Student: The target is an SCP2 sterol-binding domain-containing protein from Bacilli.

Target sequence: MSAQEVLQKIVEKVNREPGEVQGMNVIYQFELSNQETHQVRLHHDQAAYTEGSPEKADCTLICSQENFIKLVEGKLNPTTAMMTGKLKIKGNLSLAVKLQSILKAYQ

Starting nanobody, numbered sequentially along the chain: EVQLVESGGGLVQPGGSLTLSCAASGFTSSINVMAWYRQAPGKKRELVAIIYSSGIEYYMDSVKGRFTISRDNAKNSVYLQMNSLRAEDTAVYYCAAATPVSDELSWGQGTLVTVSS

A model of the two together, with the target as the first chain:
Amino acid sequence: MSAQEVLQKIVEKVNREPGEVQGMNVIYQFELSNQETHQVRLHHDQAAYTEGSPEKADCTLICSQENFIKLVEGKLNPTTAMMTGKLKIKGNLSLAVKLQSILKAYQ
Amino acid sequence: EVQLVESGGGLVQPGGSLTLSCAASGFTSSINVMAWYRQAPGKKRELVAIIYSSGIEYYMDSVKGRFTISRDNAKNSVYLQMNSLRAEDTAVYYCAAATPVSDELSWGQGTLVTVSS
Repeated sequence: MSAQEVLQKIVEKVNREPGEVQGMNVIYQFELSNQETHQVRLHHDQAAYTEGSPEKADCTLICSQENFIKLVEGKLNPTTAMMTGKLKIKGNLSLAVKLQSILKAYQ
Repeated sequence: EVQLVESGGGLVQPGGSLTLSCAASGFTSSINVMAWYRQAPGKKRELVAIIYSSGIEYYMDSVKGRFTISRDNAKNSVYLQMNSLRAEDTAVYYCAAATPVSDELSWGQGTLVTVSS
């Protein structure tokens, strides 16, 4: 399953039951090792997927596709991944930590 | 043997300040990144701040503007200056470190900070 397909499924799940993203107004960006860039916007208790980087992100996660899948599966802690070099963060660190709880809720 | 030893914890009033120190020894390669975590009673251990050997720093929103992380690469030491302390800052504070080749964090034993109103 591609990173785009994974993110689109998460977006669909969030839009069905947005409780874990309630009150958030943020843009997450994912920059993967295969040069893919993806954005997920959380706004008014809804999620939207966009290919590329059309907007300025509040939190950018940079990692390999393998580590992205581990992150989505709840097998990779973002802060531990930063410490061990598996993940680079640009922007707000608290949003990166919040992302893991969001991903675990919608598995 | 890799060791991280924290010091500087204690009892302080709300609004007060403390400086935590952590000295690392026994690492065979340079320490790429050091961090402070904390664990309050009944809660999971959470990140507080990270500092890389390059000098880049990251902070959780809950401590931004109040806490400052710094490091002395020659001494393999990391510090946490904590200002404007609040009751919710009460926790055991842990030092953590990683090298470029490590897949896991090294941890200290912790130092207790109590902020009592």

Tutor: All the structures and binding outcomes we discuss are computed rather than measured.

Student: Y59, in the binder's CDR2, only grazes the target's L93. Does Y59V impair binding?

Tutor: Yes, predicted binding is severely impaired, so the starting nanobody remains the working design. The mutant has no reliable placement on the target. So slight a contact does not explain this; perhaps the tyrosine supports the binder's own fold.

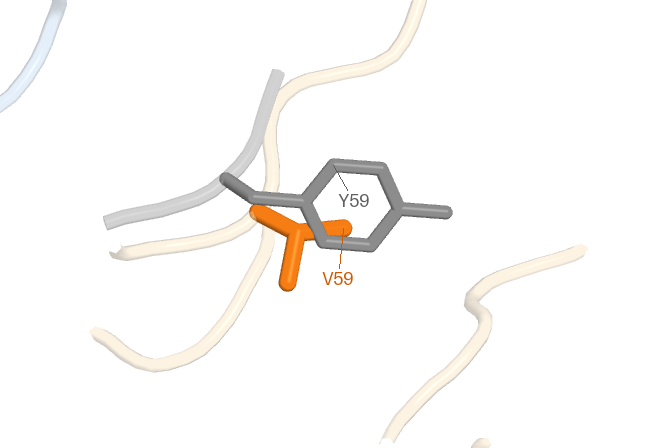
Close-up of Y59V, with the old side chain gray and the new one orange; target residues, blue in close-ups, are too distant to appear here. Dashes in these pictures mark polar contacts in a single prediction; a bond that most other predictions lack is treated as absent in the text.

Student: The binder's I50 in CDR2 rests against target M82 and M83, and its L105 in CDR3 against T80 and M83. What do you predict for target engagement with I50M/L105S?

Tutor: Probably no real change, and neither edit is kept. M50 covers the same two methionines, while S105 only brushes M83. One flexible hydrophobic side chain seems able to replace isoleucine, although the two edits could be offsetting each other.

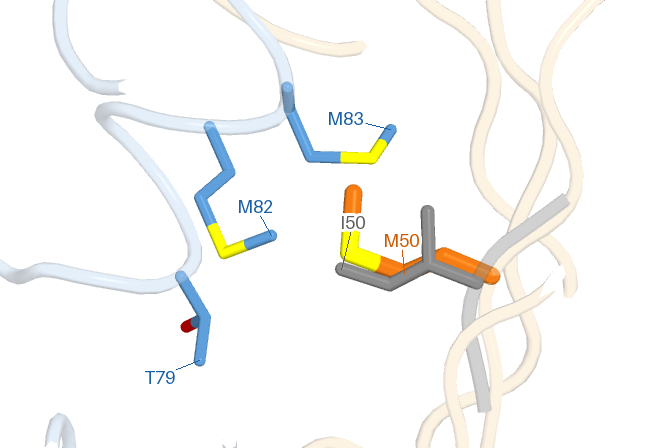
I50M beside target T79, M82 and M83.

Student: Could L105A alone, shortening the leucine that meets target T80 and M83, give the binder a tighter hold?

Tutor: No, a looser hold is predicted, so leucine stays. No dependable binding mode emerges. Alanine offers neither leucine's hydrophobic reach nor serine's polar group, which may matter, though the serine may also have had help from I50M.

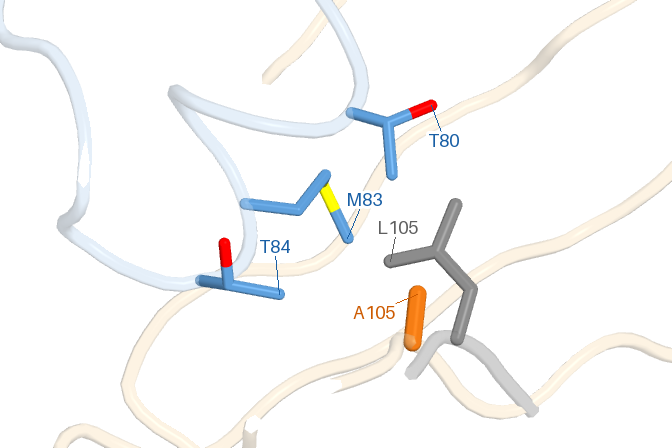
L105A with target T80, M83 and T84.

Student: Binder Y58, in CDR2, lies against target M82, I89 and L93 and hydrogen-bonds to the I89 backbone. In what direction, if any, would Y58Q move binding?

Tutor: Upward in the prediction, and this mutant becomes the working design. Q58 keeps the bond to I89 but gives up the ring's packing, and binder Y52 loses its hydrogen bond to the target's M82 backbone. These contacts do not account for the gain.

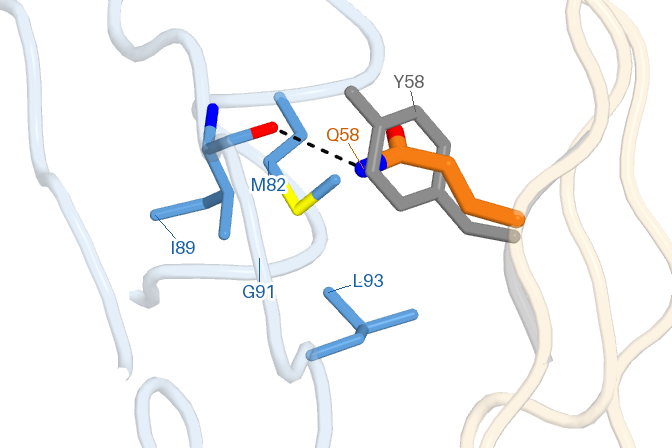
Y58Q among target M82, I89, G91 and L93.

Student: V33 in CDR1 and A98 in CDR3 both press on target M83. Were the binder to carry V33L/A98L, how would it fare?

Tutor: Likely far worse than the working design, which stands. The nanobody docks differently, with L98 against target M83 and V97, and L33 just skimming M82, M83 and L93. The added bulk probably crowds the space around M83, but either leucine could be responsible.

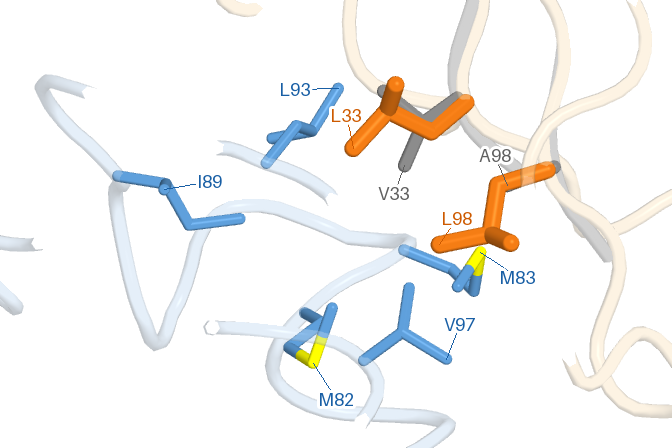
V33L/A98L with target M82, M83, I89, L93 and V97, the old binder laid onto the new pose.

Student: Binder Q58 hydrogen-bonds to the target's I89 backbone, while V101 in CDR3 has no lasting contact. How would you describe the impact of Q58F/V101N on binding?

Tutor: Positive, most likely, and both edits enter the working design. F58 trades the hydrogen bond for packing against target M82, I89 and L93, while N101 still has no steady partner. A nonpolar ring plausibly suits that hydrophobic patch, though the credit cannot be divided between the edits.

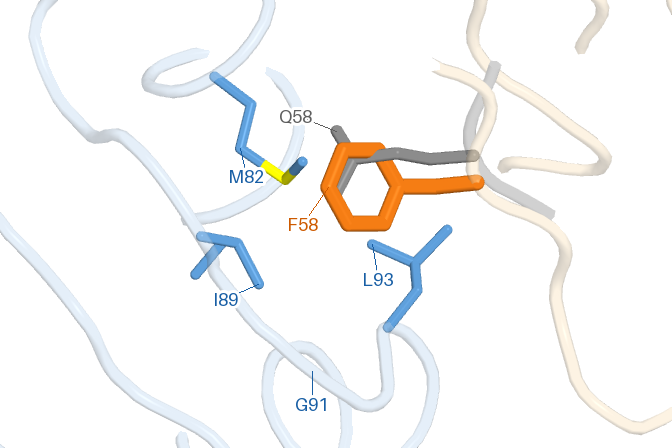
Q58F among target M82, I89, G91 and L93.

Student: E104, in the binder's CDR3, makes only glancing contact with target T84. Does E104Q impair binding?

Tutor: No, predicted binding is left intact, though the edit is not carried forward. Q104 touches T84 just as lightly, suggesting that the negative charge contributes little here.

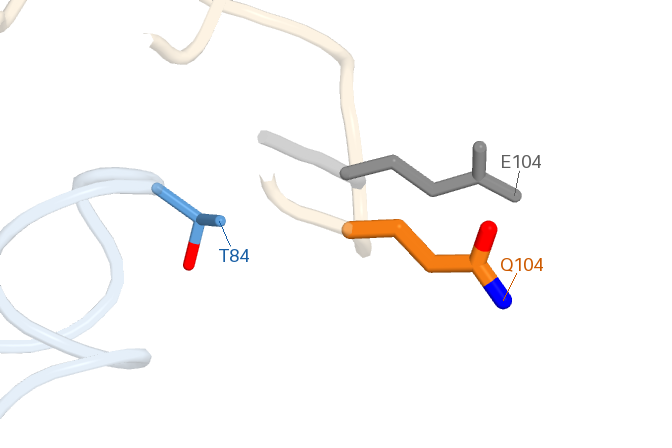
E104Q next to target T84.

Student: Binder F58 sits on target M82, I89 and L93, and its neighbour Y59 grazes L93. What consequence do you predict for F58R/Y59R?

Tutor: Probably much weaker engagement, so both rings stay. The mutant finds no convincing position on the target. Burying a charge against that hydrophobic patch should be costly, but losing Y59 could be enough by itself, as Y59V suggests.

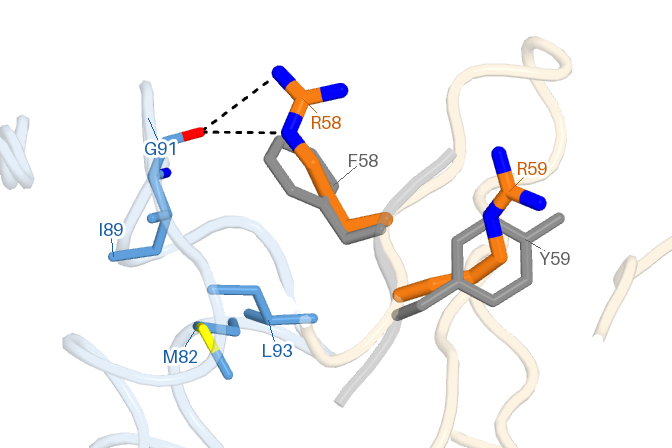
F58R/Y59R with target M82, I89, G91 and L93.

Student: In the working design, Y52 of CDR2 again hydrogen-bonds to the target's M82 backbone. Could Y52R tighten the binder's hold?

Tutor: No, the expected hold is far looser, and tyrosine is retained. The modelled complex is too uncertain to give contacts. Arginine can donate hydrogen bonds too, so the ring's shape and rigidity may be what this site needs.

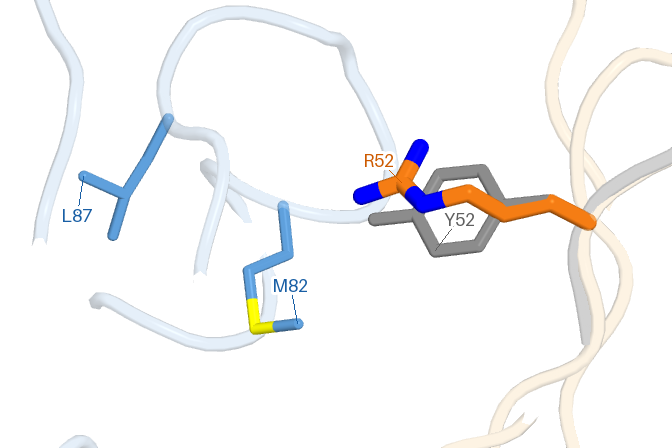
Y52R laid onto the earlier design's pose, with target M82 and L87.

Student: The binder's A35 in CDR1 sits against target M83, and its S102 in CDR3 brushes T84 and K86. Which way, if any, would A35L/S102Y move binding?

Tutor: Sharply downward, by prediction, so the working design is unchanged. There is no trustworthy pose. Both edits enlarge small residues, and leucine may take up room that M83 needs, but the tyrosine cannot be cleared of blame.

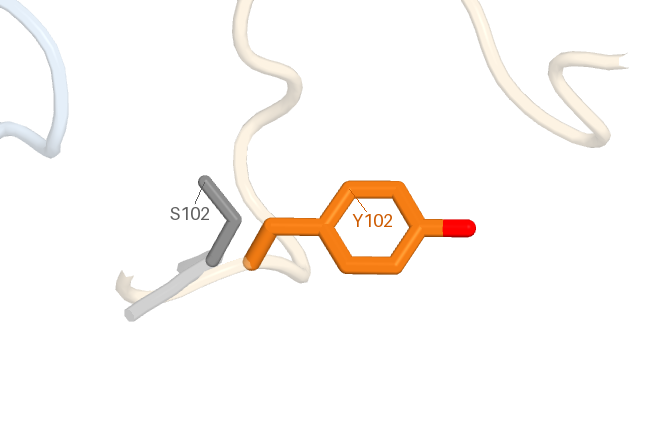
S102Y laid onto the earlier design's pose, with no target residue near enough to draw.

Student: Were the binder to carry Y59E, replacing the tyrosine that lightly touches target L93, how would it fare?

Tutor: Likely far worse than the working design, so Y59 stays. As with valine, the nanobody has no well-defined placement. Since a small hydrophobic residue and an acidic one both do badly, I infer a structural role for the large ring, perhaps in positioning its neighbours.

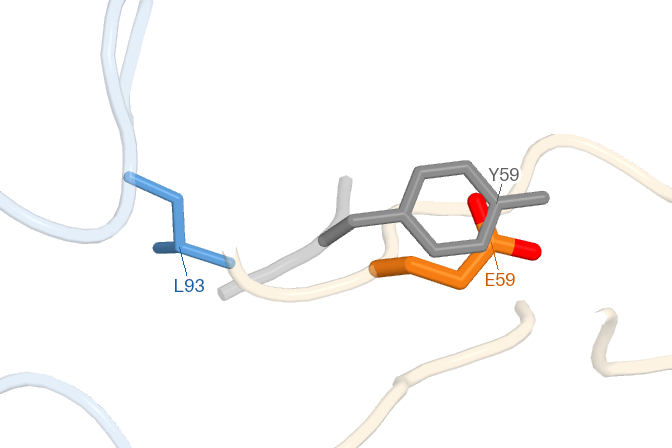
Y59E near target L93.

Student: How would you describe the impact of S102G, removing the binder side chain at the fringe of target T84 and K86?

Tutor: Negligible, most likely, and the working design keeps serine. G102 retains only a faint contact with T84. The serine hydroxyl appears to add little in this design.

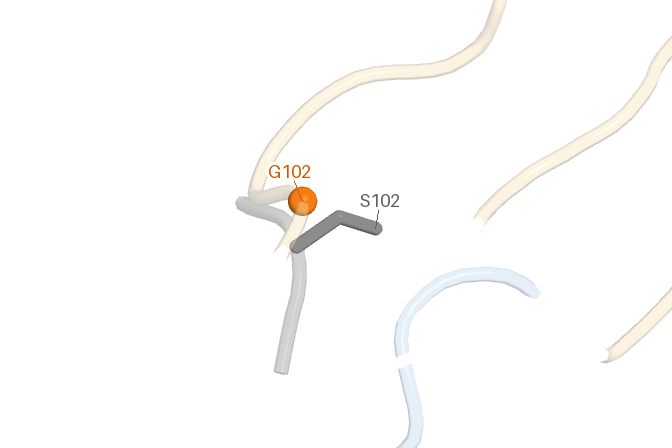
S102G, with no target residue close enough to be shown.

Student: Binder V33 leans on target M83, and binder Y52 bonds to the M82 backbone. Does V33L/Y52W impair binding?

Tutor: Yes, computed binding is greatly impaired, and both edits are dropped. No credible docking results. Two larger side chains may overfill the space beside the methionines. Both mutants containing V33L fare badly, but neither isolates it.

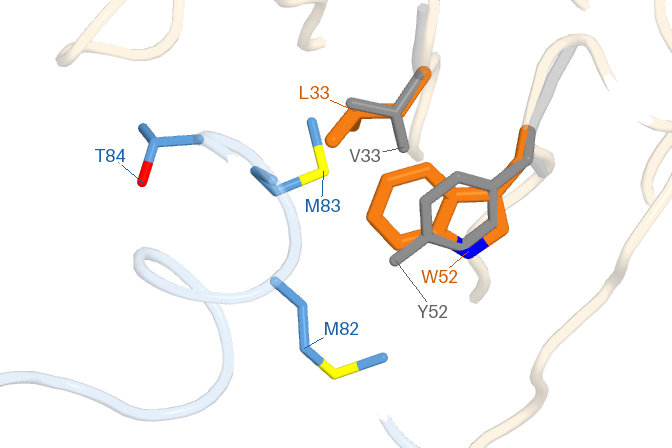
V33L/Y52W laid onto the earlier design's pose, with target M82, M83 and T84.

Student: Y52V/E104S changes the binder's tyrosine that bonds to target M82 and its glutamate that skims T84. What do you predict for engagement?

Tutor: Probably much weaker engagement, so the working design carries on as it is. The mutant's placement is unresolved. I suspect Y52V, since valine's side chain cannot make the hydrogen bond and position 104 tolerates glutamine, but serine there is not tested alone.

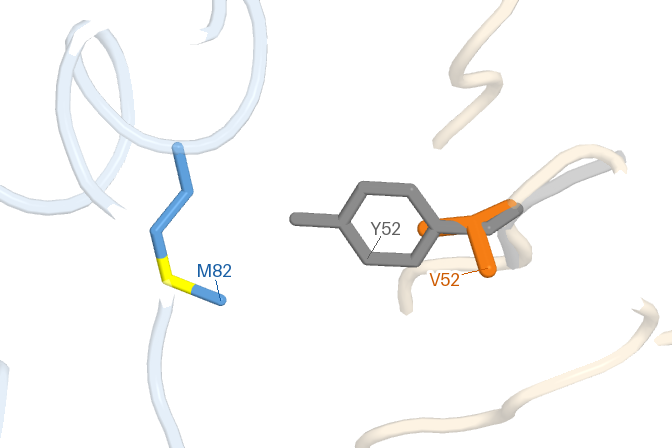
Y52V laid onto the earlier design's pose, beside target M82.

Student: The binder's V33 contacts target M83, and its L105 contacts T80 and M83. Could V33A/L105Q give a tighter hold?

Tutor: Yes, a tighter hold is predicted, and this mutant becomes the working design. A33 still meets M83, while Q105 keeps both of leucine's contacts and adds a hydrogen bond to T80. Elsewhere, binder N32 gains a hydrogen bond to the target's M83 backbone, and the backbones of binder N101 and target T84 bond to each other. Alanine may let the loops settle closer, and glutamine combines reach with a polar tip, but their shares are unknown.

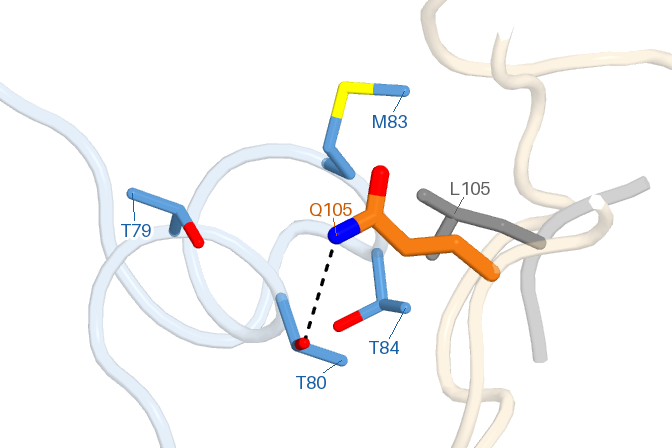
L105Q with target T79, T80, M83 and T84.

Student: Binder A33 now nestles against target M83. In what direction, if any, would A33M move binding?

Tutor: Steeply downward in the prediction, so alanine stays. M33 lies against both M83 and T84, but the hydrogen bonds from binder N32 to target M83 and from binder Q105 to target T80 disappear. The longer side chain probably props the surfaces apart, costing more than its extra contact returns.

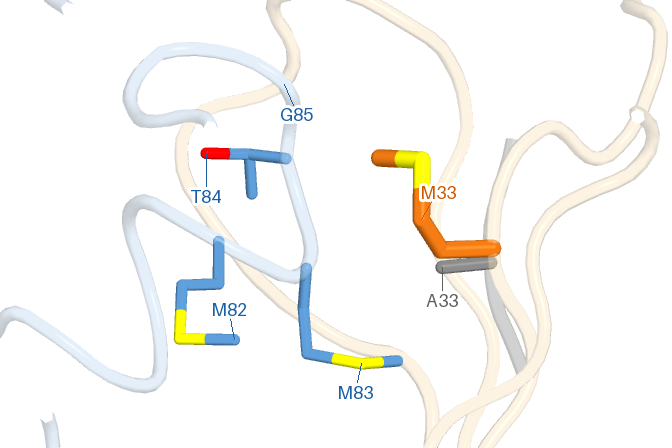
A33M with target M82, M83, T84 and G85.

Student: Y52 now rests on target M82 as well as bonding to its backbone. How would the binder fare with Y52S?

Tutor: Likely far worse than the working design, which keeps tyrosine. S52 makes no persistent contact with the target. Binder K44 is no longer close to the like-charged target K104, but any relief appears insufficient. Serine has a hydroxyl, yet presumably lacks the reach to deliver it to M82.

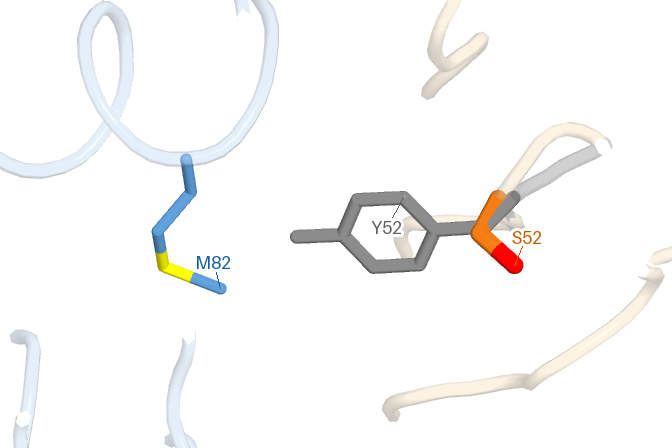
Y52S beside target M82.

Student: With binder A33 against target M83 and binder Y59 grazing L93, how would you describe the impact of A33V/Y59L?

Tutor: Negative, most likely, and neither edit is adopted. V33 still meets M83, and L59 still grazes L93. Binder L47 gains contact with target T79, but binder A98 loses its packing against T84, and the hydrogen bonds from binder N32 and N101 vanish. Those bonds arrive and leave with alanine at 33, which suggests that they depend on its small size, though Y59L may also contribute to the decline.

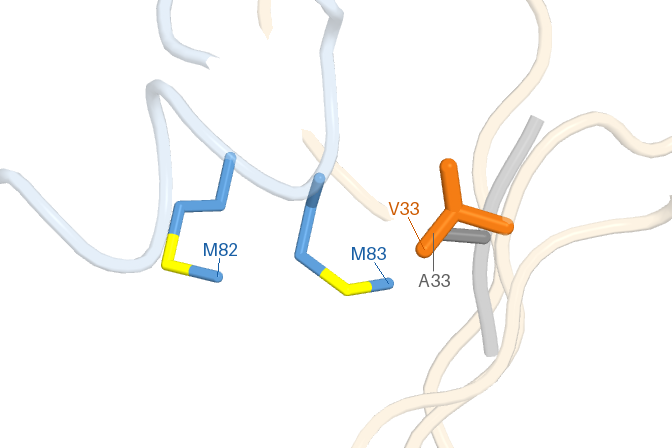
A33V beside target M82 and M83.

Student: Which design comes out best overall?

Tutor: The one carrying V33A/Y58F/V101N/L105Q, which is predicted to bind far better than the start and has a confidently modelled interface.

Its sequence is: EVQLVESGGGLVQPGGSLTLSCAASGFTSSINAMAWYRQAPGKKRELVAIIYSSGIEFYMDSVKGRFTISRDNAKNSVYLQMNSLRAEDTAVYYCAAATPNSDEQSWGQGTLVTVSS

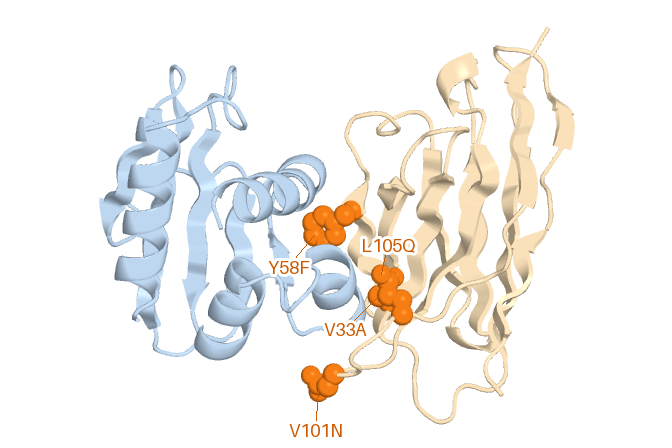
The whole final complex, with the target pale blue, the binder pale orange and the side chains that differ from the start as orange spheres.

Student: What does this target want from a binder?

Tutor: The predictions favor a close fit around target M83, supplied by binder A33, A35, I50, A98 and Q105. They favor small residues at 33, 35 and 98, with the most direct evidence at 33. Beside these, tyrosine at 52 both covers target M82 and bonds to its backbone. A second hydrophobic patch, target I89, L93 and V97, is met by binder F58 and the framework residues L47 and M60.

Around this core, the favored design places polar partners: binder N32 for the target's M83 backbone, D61 for N92 and S94, and Q105 for T80. Its CDR3 backbone bonds to target T84 and K86 at positions 101 and 102, and its D103 forms a salt bridge with K86. Binder positions 102 and 104 tolerate modest changes.

The predictions argue against adding bulk around target M83, putting arginines at binder 58 and 59 together, or replacing either Y52 or Y59, even though Y59 hardly meets the target.